The target is a DUF736 domain-containing protein from Alphaproteobacteria.

Target sequence: MSSKLASLTKNDKDIFVGTLATMAVRTRISIVPNAKAHGDQPDYRIFANGDYEIGAAWKKMSETTGNEYLSVKMAAPELGAMAIYANVIALDQIGEDNVTHLMLWSAREPQASASQMAA

Starting nanobody, numbered sequentially along the chain: QLQLVESGGGLVQPGGSLRLSCEASGFTVSDYIMGWYRQAPGKQRELVAFIADIGDTYYADSVKGRFTISRDNAKNTVYLQMNSLRPEDTAIYYCAALISEGGDILPYWGKGTPVTVSS

Every structure and binding outcome described here is a computed prediction, not a measurement.

Q: Does the binder mutant with isoleucine 33 to arginine and aspartate 53 to isoleucine bind less or more avidly than the starting design?

A: Far less avidly, as predicted. Originally, Ile33 in CDR1 rests against target Lys4, and Asp53 in CDR2 hydrogen-bonds to target Ser3. The mutant has no reliable pose, but arginine may repel the lysine, and isoleucine's side chain cannot hydrogen-bond. The start remains the running best.

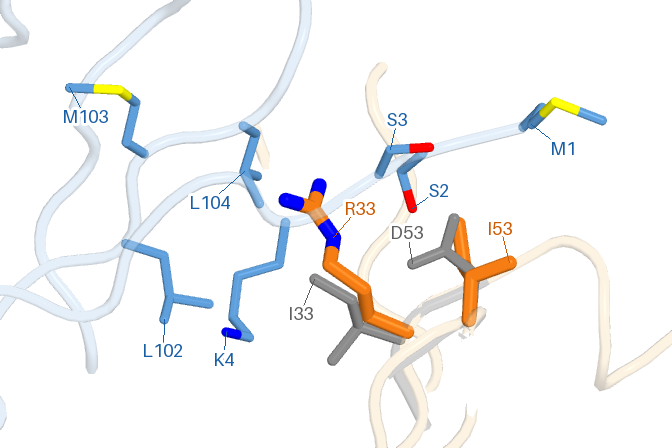
Isoleucine 33 to arginine and aspartate 53 to isoleucine, overlaid near target Ser3 and Lys4, with old side chains gray, new ones orange and target residues blue. Dashes in these pictures mark polar contacts in a single prediction; the text follows the consensus of the predictions, so the two can differ.

Q: Is aspartate 56 to isoleucine with tyrosine 58 to lysine an improvement over the running best?

A: No, it is a predicted step backward. Binder Asp56 forms a salt bridge with target Lys4, while Tyr58 hydrogen-bonds to that lysine and target Ser7. The new contacts are uncertain, but removing an acid and adding a base probably makes CDR2 less welcoming to lysine.

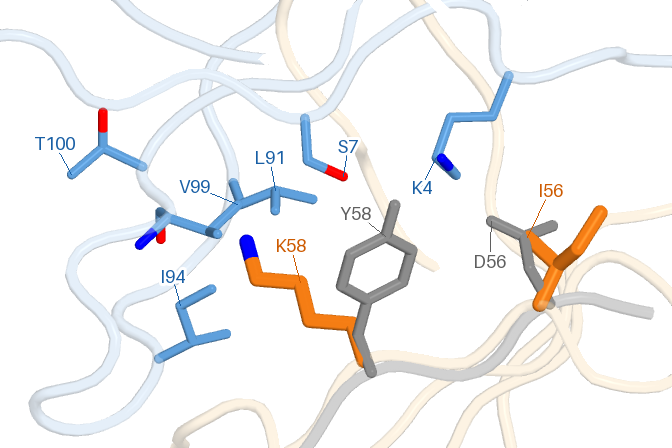
Aspartate 56 to isoleucine and tyrosine 58 to lysine, overlaid near target Lys4 and Ser7.

Q: Would serine 100 to threonine with aspartate 104 to phenylalanine be preferred for engaging the target?

A: No, the running best is predicted to bind far better. In its CDR3, Ser100 touches target Leu104, and Asp104 hydrogen-bonds to target Ser62 and Thr65. The mutant cannot be placed confidently; phenylalanine may leave those two hydroxyls without a partner.

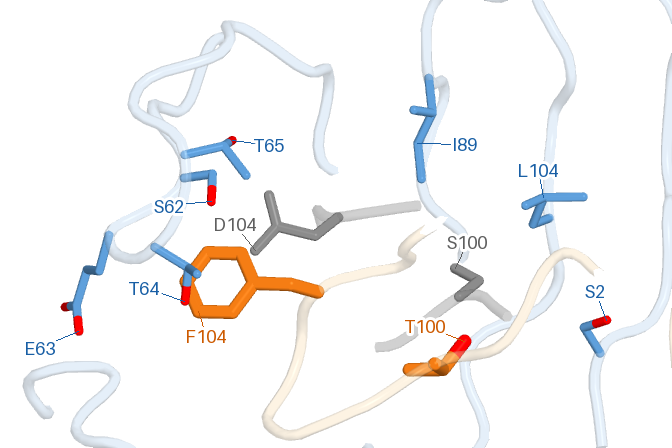
Serine 100 to threonine and aspartate 104 to phenylalanine, overlaid near target Ser62, Thr65 and Leu104.

Q: Does alanine 52 to serine with aspartate 53 to glutamate make binding less or more avid?

A: Less avid, in the prediction. Binder Ala52 and Asp53 lie against target Lys4 and Ser3, respectively. No dependable pose emerges, but since glutamate keeps the charge, its extra length or serine's added hydroxyl may be responsible.

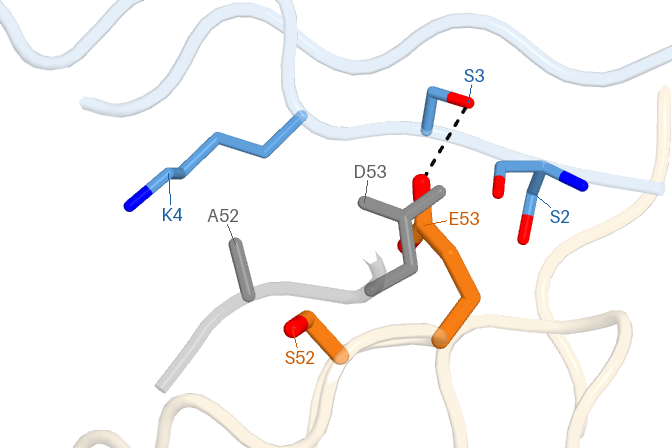
Alanine 52 to serine and aspartate 53 to glutamate, beside target Ser3 and Lys4.

Q: Is isoleucine 33 to lysine with alanine 52 to tyrosine an improvement?

A: No, predicted binding falls sharply. Both original side chains touch target Lys4. A positive charge and a large ring could repel and crowd it, though the mutant's arrangement is unresolved.

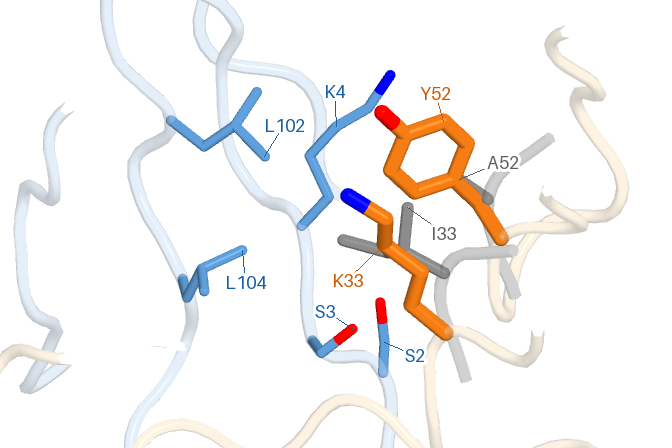
Isoleucine 33 to lysine and alanine 52 to tyrosine, beside target Lys4 and Leu102.

Q: Would isoleucine 33 to glutamine with aspartate 53 to glutamine be preferred?

A: No, the running best is expected to bind far better, and the mutant lacks a trustworthy pose. No positive charge is added, so disturbing the original fit against target Lys4 and Ser3 may be costly in itself.

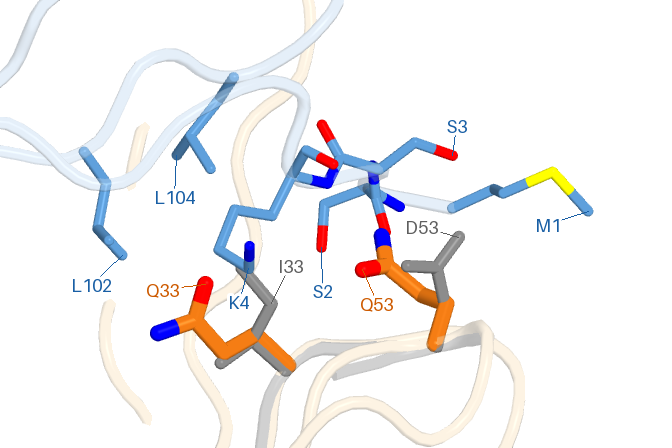
Isoleucine 33 to glutamine and aspartate 53 to glutamine, overlaid near target Ser3 and Lys4.

Q: Does the mutant with isoleucine 33 to tyrosine and glycine 102 to leucine bind less or more avidly?

A: Less avidly, as modelled. Binder Ile33 leans on target Lys4, whereas Gly102 in CDR3 only grazes target Tyr69. Both substitutions add bulk, but where it settles is unclear.

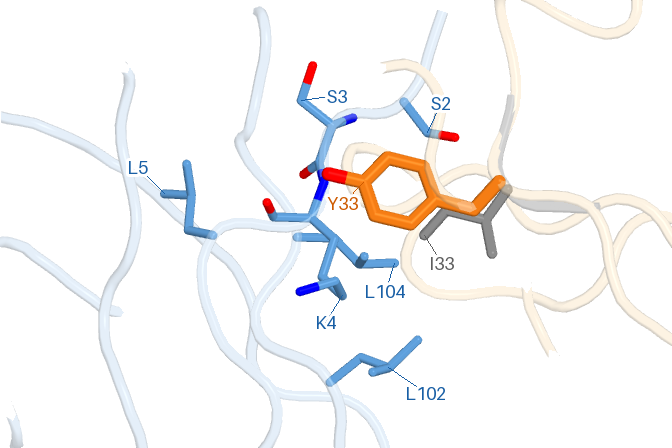
Isoleucine 33 to tyrosine, overlaid near target Lys4, Leu102 and Leu104.

Q: Is isoleucine 33 to tyrosine alone an improvement?

A: No, it is a step backward in predicted binding, even with binder Gly102 intact. The pose is uncertain, but the space beside target Lys4 seems to suit a compact aliphatic side chain better than a ring.

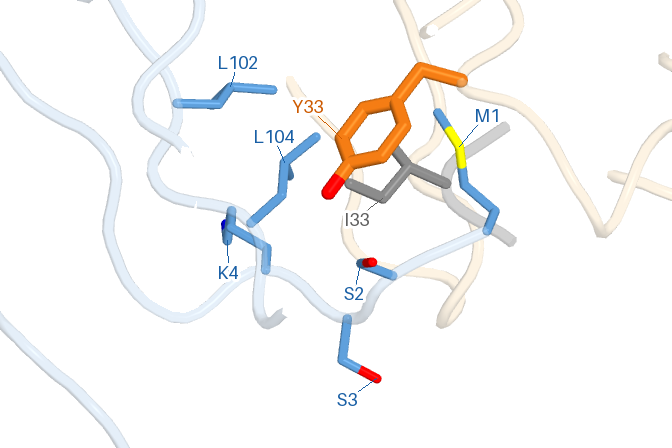
Isoleucine 33 to tyrosine, beside target Ser2, Lys4 and Leu104.

Q: Would phenylalanine 50 to glutamine with glycine 102 to tryptophan be preferred?

A: No, the prediction strongly favors the running best, whose Phe50 makes a hydrophobic contact with target Leu102. Glutamine probably weakens this, and tryptophan may crowd target Tyr69, though no reliable pose confirms either idea.

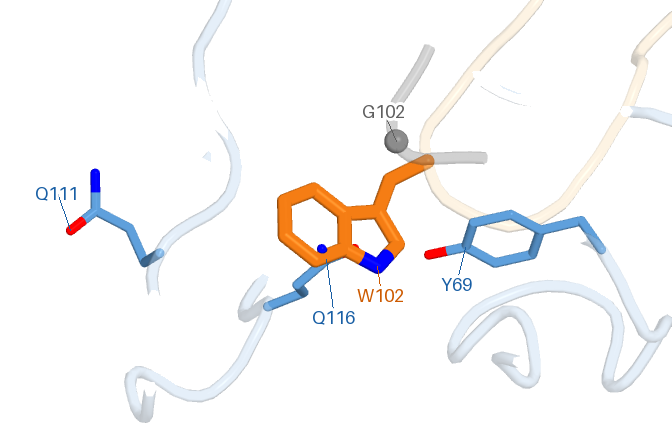
Glycine 102 to tryptophan, overlaid near target Tyr69, Gln111 and Gln116.

Q: Does aspartate 56 to tryptophan with glycine 103 to histidine make binding less or more avid?

A: Far less avid, as computed. Tryptophan cannot keep the salt bridge to target Lys4. Binder Gly103 brushes target Tyr69, Asn87 and Ile89, where histidine may lack room, although the new contacts are unknown.

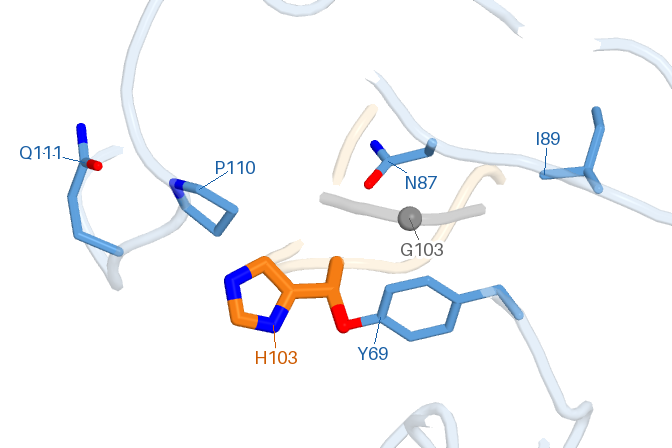
Glycine 103 to histidine, beside target Tyr69, Asn87 and Ile89.

Q: Is glutamate 101 to arginine an improvement?

A: Yes, a large predicted improvement, and it becomes the running best. Binder Glu101 has no steady partner, while arginine lightly touches target Asn87, Ala107 and Glu109. Reversing the charge near that target glutamate may help, but such faint contacts hardly explain the size of the gain.

The pose also shifts. Binder Ile33 moves from target Lys4 to Ser2, and binder Ile54 now meets the lysine. Binder Tyr58 settles against target Glu96, giving up its hydrogen bond to target Lys4 and its packing against Ser7.

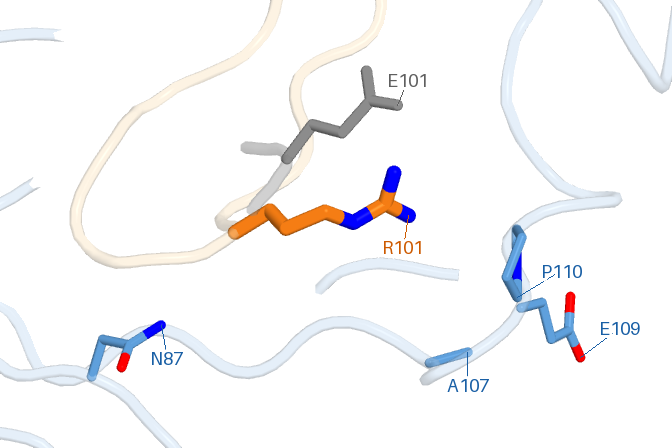
Glutamate 101 to arginine, beside target Asn87, Ala107 and Glu109.

Q: Would serine 100 to valine with isoleucine 105 to leucine be preferred over this running best?

A: Yes, it is predicted to bind better, and both substitutions carry forward. Valine loses serine's hydrogen bond to target Asn87 but nestles against target Asn87, Leu104 and Trp105, keeping the backbone bond to Ser106. Binder residue 105 switches from target Leu104 to Ile89. This largely nonpolar patch plausibly rewards added hydrophobic contact, though neither substitution is tested alone.

Elsewhere, binder Ile33 reaches target Leu104, and binder Tyr32 and Tyr58 gain hydrogen bonds to target Glu109 and Lys4, respectively.

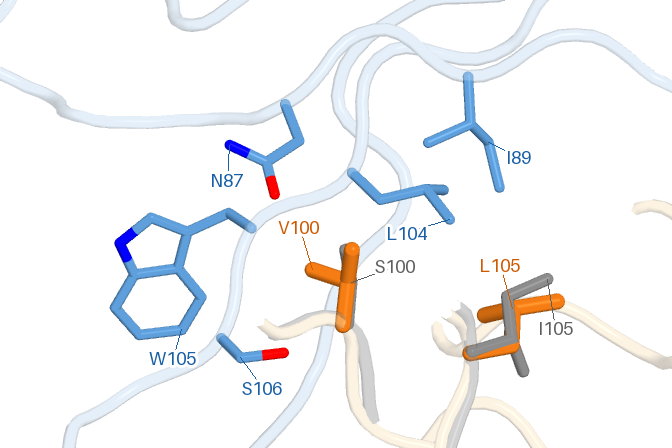
Serine 100 to valine and isoleucine 105 to leucine, beside target Ile89, Leu104 and Trp105.

Q: Does the mutant with isoleucine 54 to tyrosine and glycine 103 to tyrosine bind less or more avidly?

A: Far less avidly, the prediction suggests. Binder Ile54 touches target Lys4, and binder Gly103 hydrogen-bonds through its backbone to target Asn87. No convincing pose results; the rings may be too large, or CDR3 may need glycine's flexibility.

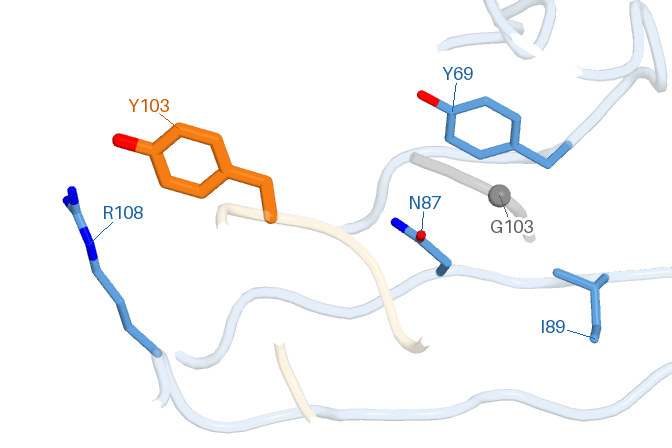
Glycine 103 to tyrosine, overlaid near target Tyr69, Asn87 and Ile89.

Q: Is alanine 52 to aspartate with isoleucine 54 to threonine an improvement?

A: Yes, predicted binding improves, and both join the running best. Aspartate keeps alanine's contact with target Lys4 and adds a salt bridge, while threonine mostly withdraws from that lysine. The bridge may drive the gain, but the two effects are not separated. There are apparent costs: binder Asp56 approaches the like-charged target Glu96, and binder Tyr32 and Tyr58 lose their hydrogen bonds to target Glu109, Lys4 and Ser7.

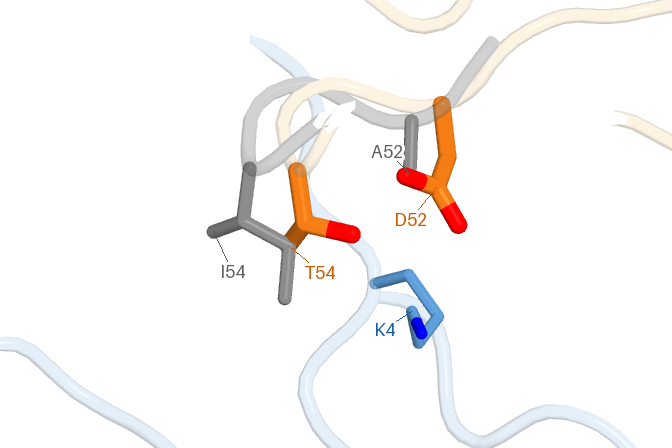
Alanine 52 to aspartate and isoleucine 54 to threonine, beside target Lys4.

Q: Would isoleucine 33 to arginine with glycine 102 to glutamate be preferred?

A: No, the running best is computed to bind far better. The mutant adopts a different pose, in which arginine loses isoleucine's contacts with target Ser2 and Leu104 and sits near Lys4. Where glycine made only glancing contacts, glutamate forms hydrogen bonds with target Ser62 and Glu63 but lies close to the latter's charge. Repulsion at both sites may outweigh those bonds.

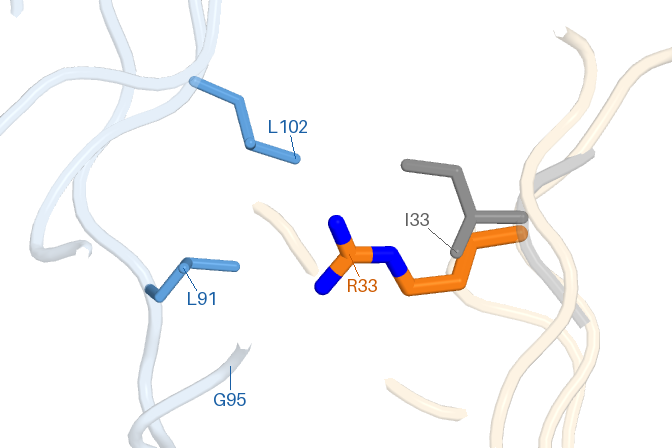
Isoleucine 33 to arginine, with the old binder overlaid on the new pose, near target Leu91, Gly95 and Leu102.

Q: Does tyrosine 32 to serine with valine 100 to glutamine make binding less or more avid?

A: Less avid, as modelled. Serine loses tyrosine's hold on target Met1, and in the shifted pose binder Asp31 and Ile33 lose their backbone bonds to target Ser2. Glutamine stays engaged, hydrogen-bonding to target Asn87 and the Trp105 backbone, so the loosened CDR1 is a plausible but unproven cause.

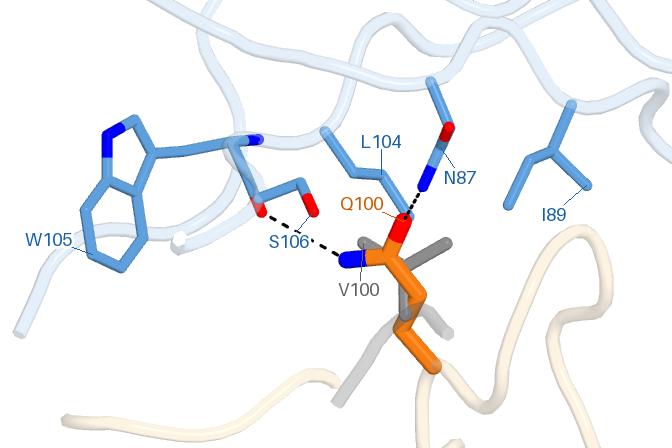
Valine 100 to glutamine, beside target Asn87, Leu104 and Trp105.

Q: Is aspartate 53 to leucine with isoleucine 99 to serine an improvement?

A: No, it is a large predicted step backward. Leucine touches target Ser2 and Ser3 but lacks aspartate's hydrogen bonds to Ser3 and the Lys4 backbone. Serine loses isoleucine's contact with target Ser106, and as the pose shifts, binder Asp31 and Tyr32 stop resting on target Met1. Nonpolar contact seems a poor replacement for those bonds, though either substitution could contribute.

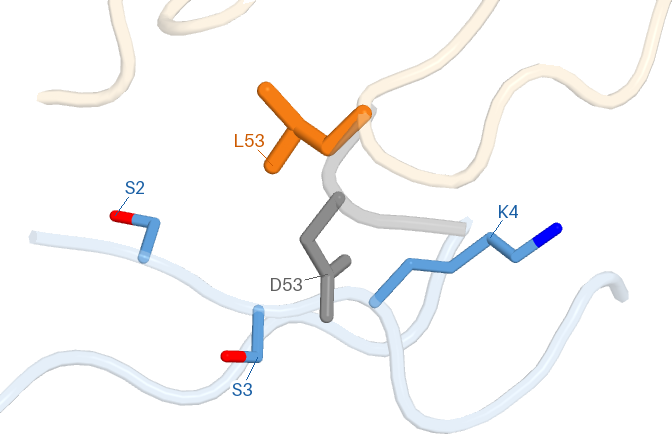
Aspartate 53 to leucine, beside target Ser2, Ser3 and Lys4.

The best design overall combines alanine 52 to aspartate, isoleucine 54 to threonine, serine 100 to valine, glutamate 101 to arginine and isoleucine 105 to leucine. It is predicted to bind far better than the start, with a confidently modelled interface.

Final sequence: QLQLVESGGGLVQPGGSLRLSCEASGFTVSDYIMGWYRQAPGKQRELVAFIDDTGDTYYADSVKGRFTISRDNAKNTVYLQMNSLRPEDTAIYYCAALIVRGGDLLPYWGKGTPVTVSS

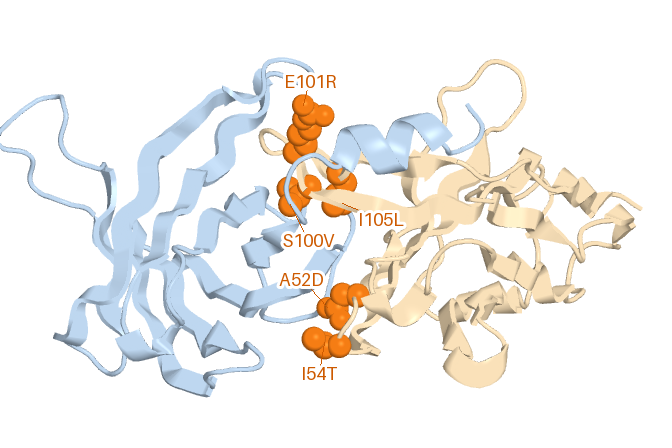
The final complex, with the target pale blue, the binder pale orange and side chains that differ from the start as orange spheres.

The predictions favor a binder that grips the target's first four residues. Binder Tyr32 covers target Met1, the aliphatic Ile33 lies on target Ser2 and Leu104, and Asp53 hydrogen-bonds to target Ser3. Acids at binder positions 52 and 56 pair with target Lys4. Nearby, the binder's aromatic Phe50 and Tyr58 cover target Leu91 and Leu102.

In CDR3, they favor modest hydrophobic side chains at 99, 100 and 105, glycines at 102 and 103, and aspartate at 104 facing target Ser62 and Thr65. Arginine at binder position 101 is the only gain traced to a single substitution.

They disfavor positive charge near target Lys4, large rings at binder positions 33, 52 and 54, and replacing the binder's interface aspartates at 53, 56 and 104 or its CDR3 glycines. Most of these cautions come from paired substitutions, so each position's share remains uncertain.